Q: The target is a DUF1919 domain-containing protein from Streptococcus, possibly just one domain of it: MNVIKKKYRQLLRLFLNKKNRNAILKNEEPCSIISSNCIGGVILHELGMPFNTPTINLYMEPKSYLTFVSNLQYYLKVPLEEKEVNLGYPVGHLNDEVTIHFLHYENFSQAKYKWEERAKRVNFNRLYFILTDRDGLTQEDAVRFDNLPYENKVLLACSDFPGIKNIHNFGPNYREGESIVDLCQYKSWFSGRRFIDDFDYVDFINNYSLEKSGNHE

The starting design is a 67-residue minibinder: SSTPEEEAIEMKILQDGLAELIGIFGKNGDEALKSMSEEDKKAVVKLISILYPLAIKYFVIPDLKKQ

In silico complex, binder last:
């Protein structure tokens, strides 16, 4: 029973991912997604793209994420240090200003190695920023995100945030308590679709903008 | 080592098999699975086992090992 469900879902997912990969426009610049949680890494994995970003298999609370991305070049060079907490997974910090939860890492040494190696891969010529409405995101946090000087950013949410332009609203059916549902999860075993598939991340990746002068082509 | 003719045959097997499974499970996979005989379940498992290596061959980008 579970074998049929799992294998069929995997088969469907391989097919769906092939369709999405075929829709990705060729680009010489490697894509770097800076994400507040695992969803950025999932998108890269599903599209068959290398992990040119340190934000893989981890999460940051909104305020840590916002601090991190507000001074990205600086924080990518700050040594990752261990934060001694009893949470059952490694926790790191950058200058006591950014806390990083390495949920899917065996130990801090593994997390530090991967973080620092992947941080070197970030391509500042093709940055995308994803903030997810989880872990206590407030209206103030959403405003701070929307005002960042990045063209290619999105807040993934299940409700409107007044005045926020860079948002994808999945609708209220995607609410789980105070947060949006875990977008990495599958909707059902027989559809092969994840919740994230209701966001057109192929279009998001393809429509990278470098425009900063008001020249519209 | 496979030829264009062999690849065309394999792609047809993959496409036809996937369409059959989608027809079986697509609207309500839980109800479909509940209604299957043990013989039908074995046939579905066998079909999936045939299709999965083909899906890996034709749908997966080979250079994912550097993650």
């Amino acid at each position: 029973m579970n074998v049929i469900k799992k294998k069929y879902r995997q088969l469907l997912r391989l097919f769906l991912n092939k369709k999405n990969r075929n829709a990705i426009l060729k680009n010489e610049e490697p894509c770097s997604i800076i994400s507040s949680n695992c969803i950025g890494g999932v998108i890269l994995h599903e599209l068959g793209m290398p992990f040119n970003t340190p934000t893989i298999n981890l999460y940051m609370e909104p305020k840590s994420y916002l601090t991190f991305v507000s001074n990205l070049q600086y924080y990518l060079k700050v040594p990752l240090e261990e934060k001694e907490v009893n949470l059952g997974y490694p926790v790191g910090h950058l200058n006591d200003e950014v806390t990083i939860h390495f949920l899917h890492y065996e130990n801090f040494s593994q997390a530090k190695y991967k973080w620092e190696e992947r941080a070197k891969r970030v391509n500042f010529n093709r940055l995308y920023f994803i903030l997810t409405d989880r872990d206590g995101l407030t209206q103030e946090d959403a405003v701070r995100f929307d005002n960042l000087p990045y063209e290619n950013k999105v807040l993934l949410a299940c409700s409107d945030f007044p005045g926020i332009k860079n948002i994808h609203n999945f609708g209220p059916n995607y609410r789980e308590g105070e947060s949006i549902v875990d977008l990495c999860q599958y909707k059902s075993w027989f559809s092969g679709r994840r919740f994230i598939d209701d966001f057109d991340y192929v279009d998001f990746i393809n429509n990278y903008s470098l425009e900063k002068s008001g020249n519209h082509e | 080592s496979s030829t264009p003719e062999e690849e065309a045959i394999e792609m047809k097997i993959l496409q036809d098999g996937l369409a059959e499974l989608i027809g079986i499970f697509g609207k309500n996979g839980d109800e479909a699975l509940k209604s299957m005989s043990e013989e039908d379940k074995k046939a579905v498992v066998k079909l999936i086992s045939i299709l999965y290596p083909l899906a890996i061959k034709y749908f997966v980008i080979p250079d994912l090992k550097k993650q």

How does it sit on the target?

A: Every structure and binding outcome here is a model's prediction, not a measurement. The binder's three helices gather around the target's N-terminal helix. Binder Leu18, Leu21, Ile22 and Phe25, in the first helix, cover target Ile4, Tyr8, Leu11, Leu12 and Phe15. In the second, binder Asp30 and Leu33 meet target Lys5 and Trp189. The third runs along the target from Ile4 to Arg21.

Q: Binder Leu18 rests against target Leu11 and Phe15. Can I order L18H without worrying about losing binding?

A: Yes, binding is predicted to improve, so this variant becomes the running best. Histidine keeps only Phe15. Binder Leu14 now reaches Phe15 too, and binder Ala55 meets target Leu14, while binder Ile22 leaves target Leu12. The compact, polar ring may let the helices settle more favorably.

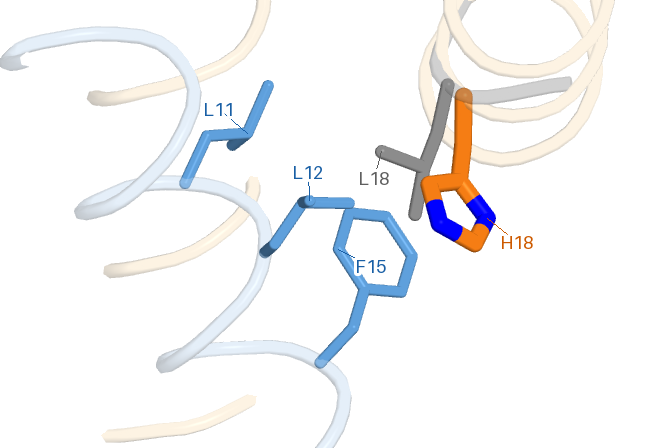
L18H beside target Leu11, Leu12 and Phe15, with the old side chain gray, the new one orange and target residues blue. Each close-up shows one of several predicted models, with close polar atoms joined by dashes; some don't hold up in repeat predictions, and the text doesn't count them.

Q: Binder His18 now touches target Phe15. Can the H18F variant out-bind the running best?

A: No, it is predicted to fall short. Phenylalanine spreads over target Leu11, Leu12 and Phe15, but binder Leu14, Tyr52 and Ala55 lose contacts. The larger ring may gain its surface at its neighbors' expense.

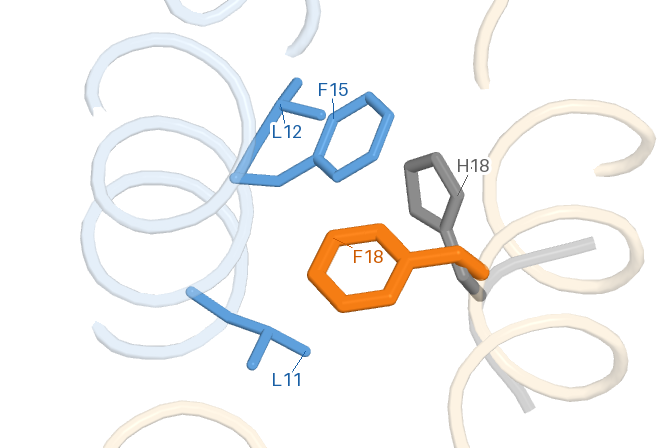
H18F with target Leu11, Leu12 and Phe15.

Q: Binder Phe59 lies against target Leu14, Phe15 and Lys18. Sort F59Y into one of three bins: stronger binder, weaker binder, or no change.

A: Weaker binder, by prediction. Tyrosine keeps Phe15 and Lys18 but loses Leu14. Its hydroxyl may shift the ring on this largely nonpolar patch.

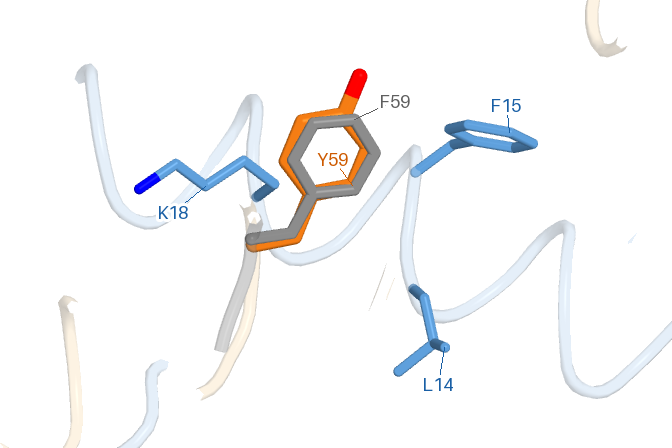
F59Y with target Leu14, Phe15 and Lys18.

Q: Binder Ala55 touches target Leu14. True or false: compared with the running best, A55K changes binding very little.

A: False; predicted binding deteriorates sharply, and the model cannot place the binder with confidence. A long, charged side chain probably fits badly where a methyl group sat against leucine.

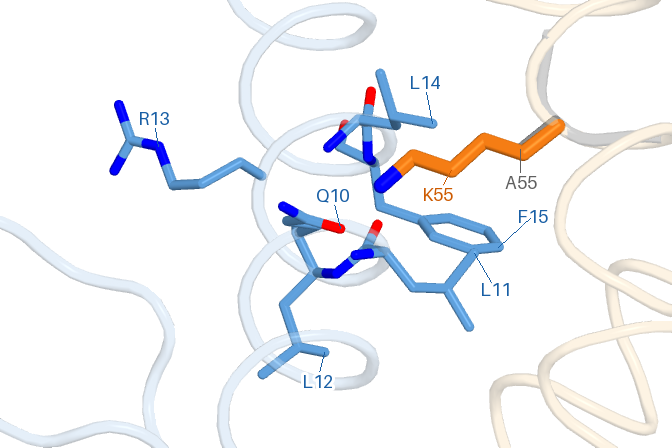
A55K laid onto the earlier design's pose, with target Gln10 through Phe15.

Q: Binder Tyr52 contacts target Gln10 and Leu14. Can I order Y52I without putting binding at risk?

A: Yes, modelled binding improves, and Y52I joins L18H in the running best. Isoleucine keeps Gln10 and trades Leu14 for target Lys7 and Leu11. A compact aliphatic group seems to nestle better against the leucine and the lysine's hydrocarbon stem than a long aromatic one.

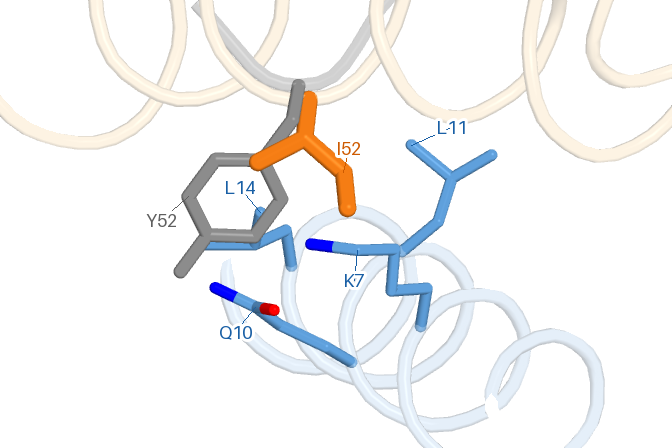
Y52I with target Lys7, Gln10, Leu11 and Leu14.

Q: Binder Lys41 leans on target Ile4. Can the K41R variant beat the running best?

A: No, it is predicted to fall far short, with no reliable placement on the target. The charge is unchanged, so arginine's broader head may be the trouble, but the contacts don't explain so large a loss.

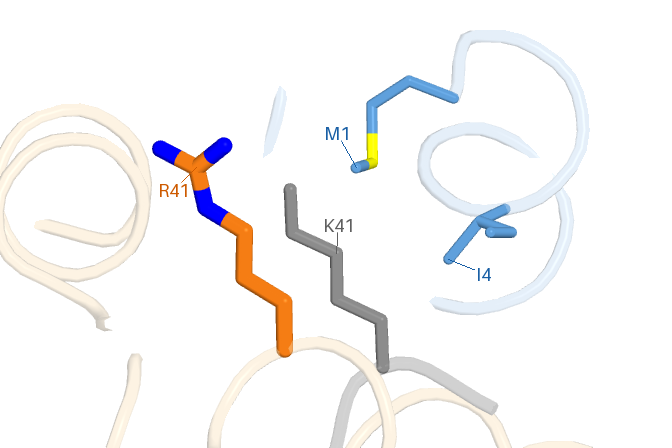
K41R with target Met1 and Ile4.

Q: Binder Asp30 forms a salt bridge with target Lys5 and a hydrogen bond to target Trp189. Is D30L stronger, weaker or unchanged?

A: Much weaker in the prediction, and the binding arrangement becomes uncertain. Leucine's side chain can supply neither interaction, which suggests that this polar link helps anchor the second helix.

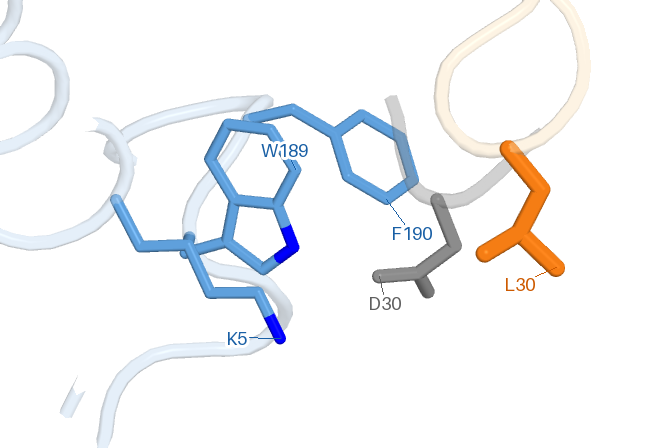
D30L laid onto the earlier design's pose, with target Lys5, Trp189 and Phe190.

Q: Binder Leu33 nestles among target Ile4, Lys5 and Trp189. True or false: L33R makes little difference to binding.

A: False; computed binding drops steeply, and no trustworthy complex emerges. Arginine would push a positive charge into a mostly greasy nook beside Lys5, probably disrupting the packing and repelling the lysine.

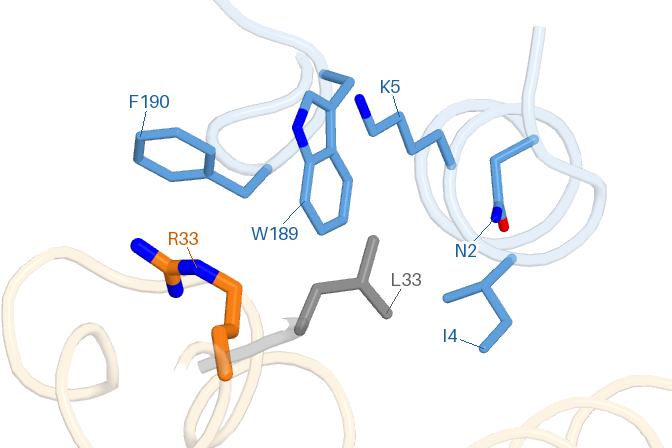
L33R laid onto the earlier design's pose, with target Asn2, Ile4, Lys5, Trp189 and Phe190.

Q: Binder Asp63 makes a salt bridge with target Lys18. Can I order D63Y and expect to keep binding?

A: No, predicted binding falls a long way, and the model is unsure where the binder goes. Tyrosine removes the negative charge facing a basic stretch of the target, and its bulk may add to the cost.

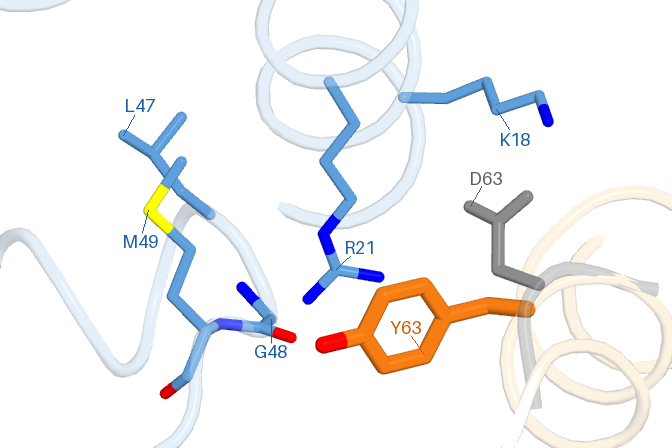
D63Y laid onto the earlier design's pose, with target Lys18, Arg21, Leu47, Gly48 and Met49.

Q: Binder Val45 sits against target Ile4. Can the V45E variant out-bind the running best?

A: Yes, the model predicts it can, so V45E is carried forward with L18H and Y52I. Glutamate still touches Ile4 and adds a salt bridge to target Lys7. Binder Ser49 also hydrogen-bonds to Lys7, and binder Asp30 packs against target Trp189, although binder Phe25 and Val44 let go of Ile4. Glutamate's stem probably stands in for valine while its tip complements the lysine's charge.

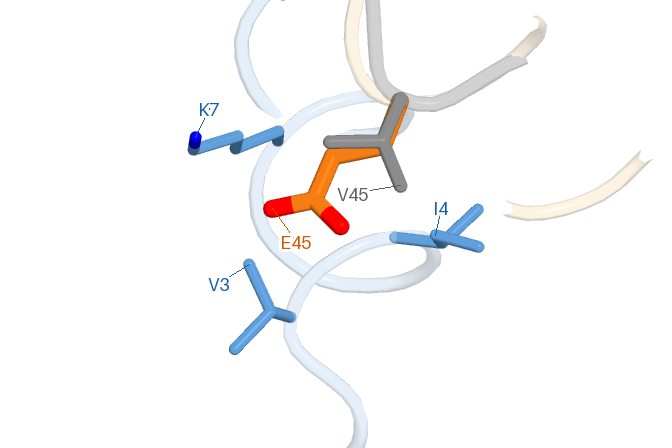
V45E with target Val3, Ile4 and Lys7.

Q: Binder His18 still touches target Phe15. Which bin takes H18L, restoring the original residue: stronger, weaker or no change?

A: Weaker, as modelled. Leucine regains target Leu11 alongside Phe15, while binder Phe59 loses target Leu14. Histidine's advantage persists with the other swaps in place, so extra nonpolar contact is apparently not what this position needs.

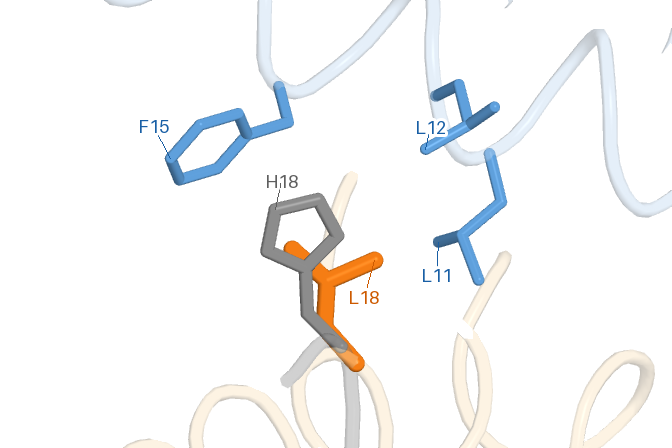
H18L with target Leu11, Leu12 and Phe15.

Q: Binder Lys34 has no consistent contact with the target. True or false: K34A changes binding very little.

A: True, in the prediction, and the running best stays as it is. Alanine makes no lasting contact either, as suits a position outside the interface. Binder Phe59 loses target Leu14 here too, so that loss alone need not be costly.

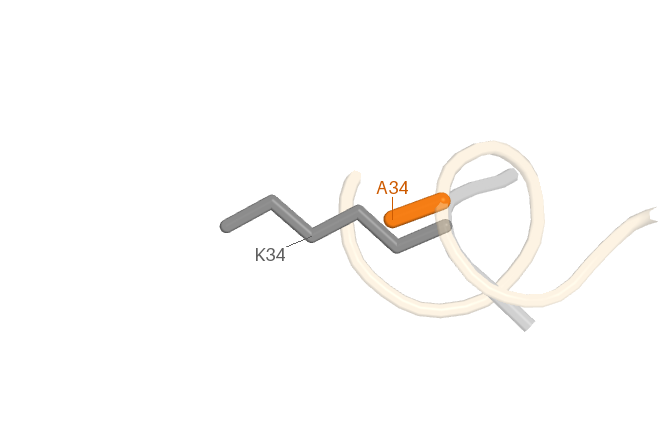
K34A, with no target residue close enough to be drawn.

Q: Back at binder His18, against target Phe15, can I order H18W without worrying about binding?

A: No, binding is expected to drop heavily. Tryptophan covers target Leu11, Leu12 and Phe15, while binder Asp30 stops packing against target Trp189 and binder Phe59 leaves target Leu14. The double ring may be too bulky to let the rest of the binder seat properly.

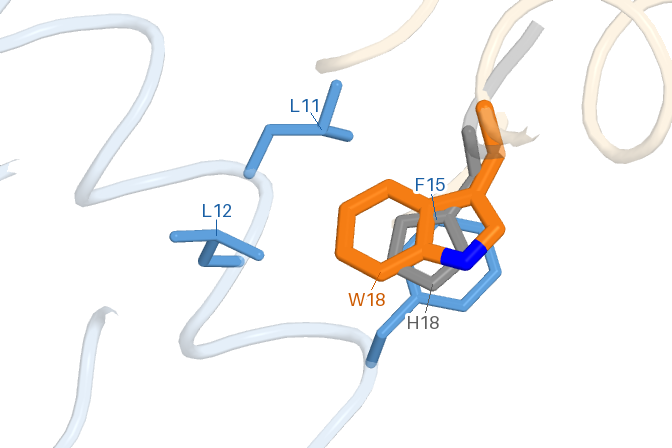
H18W with target Leu11, Leu12 and Phe15.

Q: Binder Ile52 contacts target Lys7, Gln10 and Leu11. Can the I52V variant outdo the running best?

A: No, the prediction is roughly a tie, and isoleucine stays. Valine keeps only Leu11. Binder Glu45 loses its salt bridge to target Lys7, and binder Asp30 its packing on target Trp189. A branched aliphatic group on Leu11 may be what counts here, and the tie cautions against crediting that bridge for all of glutamate's benefit.

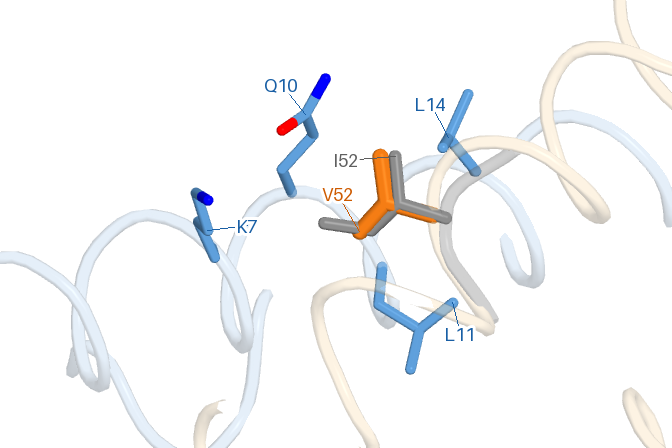
I52V with target Lys7, Gln10, Leu11 and Leu14.

Q: Binder Leu51 rests on target Leu11. Sort L51F: stronger binder, weaker binder, or no change?

A: A far weaker binder by prediction, with no dependable fit to the target. Both side chains are hydrophobic, so shape is the likely problem: a rigid ring may not fit where leucine does.

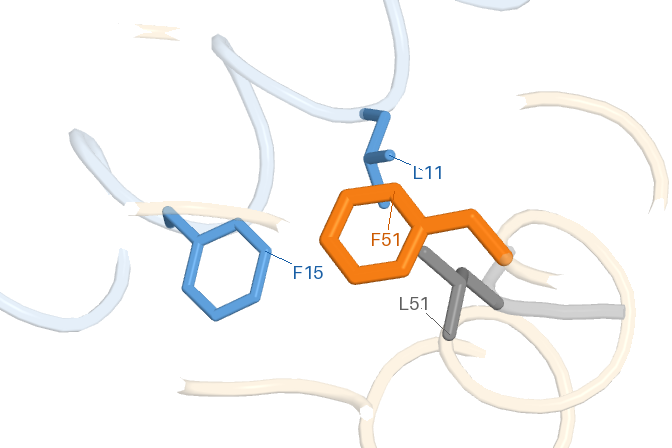
L51F with target Leu11 and Phe15.

Q: Binder Ile48 lies against target Lys7 and Tyr8. True or false: I48T leaves binding much as it is.

A: True, as computed, so the swap is not kept. Threonine holds Lys7 and exchanges Tyr8 for target Leu11, while binder Phe59 loses target Leu14. It branches near the backbone as isoleucine does, which may preserve enough of the fit.

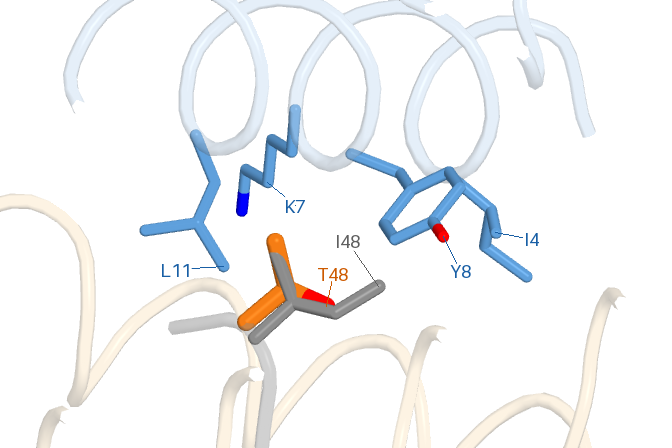
I48T with target Ile4, Lys7, Tyr8 and Leu11.

Q: Binder Asp63 now forms salt bridges with target Lys18 and Arg21. Can I safely order D63W?

A: No, modelled binding plunges, and the binder's position is left in doubt. Like tyrosine, tryptophan replaces a small acid with a large neutral ring. Lost charge pairing is a likely cause, though these variants cannot separate it from crowding.

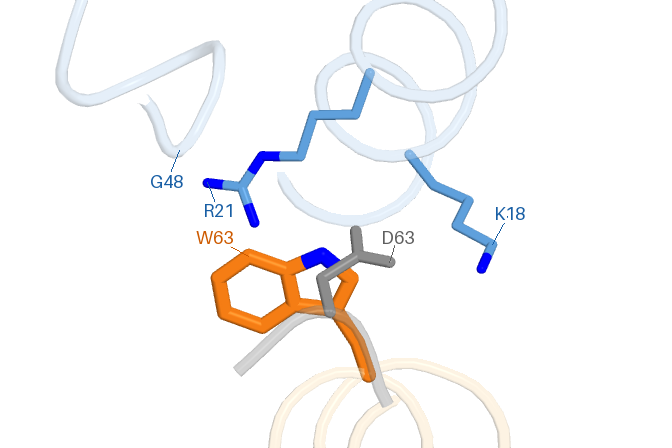
D63W with target Lys18, Arg21 and Gly48.

Q: Binder His18 has target Phe15 as its partner. Can the H18N variant out-bind the running best?

A: No, it is predicted to fall well short. Asparagine still touches Phe15, so the contacts don't explain the drop. Being small and polar is apparently not enough; histidine's particular mix of ring shape, size and polarity may be what suits the site.

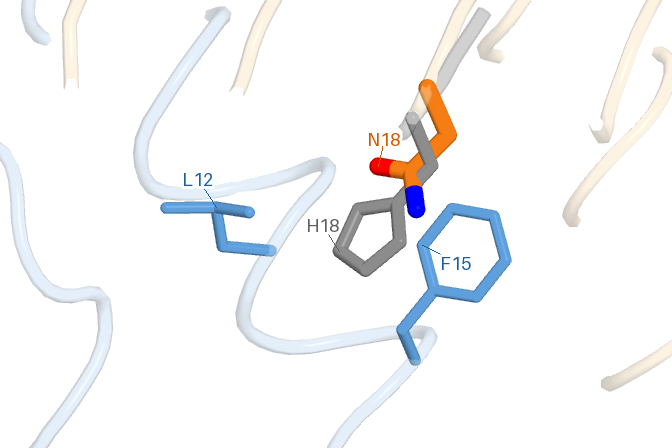
H18N with target Leu12 and Phe15.

Q: Which design comes out best overall?

A: L18H+V45E+Y52I, which has a confidently modelled interface and is predicted to bind far better than the start. Its sequence is: SSTPEEEAIEMKILQDGHAELIGIFGKNGDEALKSMSEEDKKAVEKLISILIPLAIKYFVIPDLKKQ

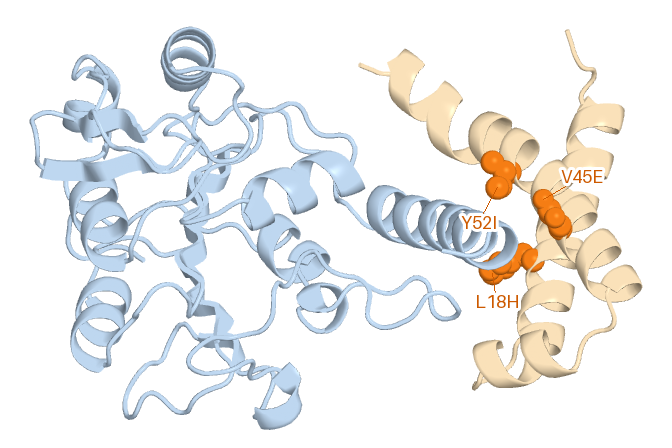
The whole final complex, with the target pale blue, the binder pale orange and the side chains that differ from the start as orange spheres.

Q: What does this target want from a binder?

A: The predictions favor closely fitted side chains along the target's N-terminal helix, with acids facing its basic residues. On the binder, the nonpolar core calls for Leu33 by target Ile4 and Trp189, Leu51 and isoleucine or valine at 52 on target Leu11, a small Ala55 on target Leu14, and Phe59 by target Phe15 and Lys18. Binder position 18 does best with histidine against target Phe15.

For charge, they favor binder Asp30 at target Lys5 and Trp189, binder Glu45 near target Lys7, and binder Asp63 at target Lys18 and Arg21. Binder Lys41 is best left on target Ile4, while binder positions 34 and 48 tolerate alanine and threonine respectively.

The changes they disfavor on the binder are long positive side chains at 33 or 55, hydrophobic replacements for the aspartates at 30 and 63, and larger rings at 18 or 51. Even conservative swaps such as K41R and F59Y lower predicted binding, and touching more of the target is no guarantee of a better design.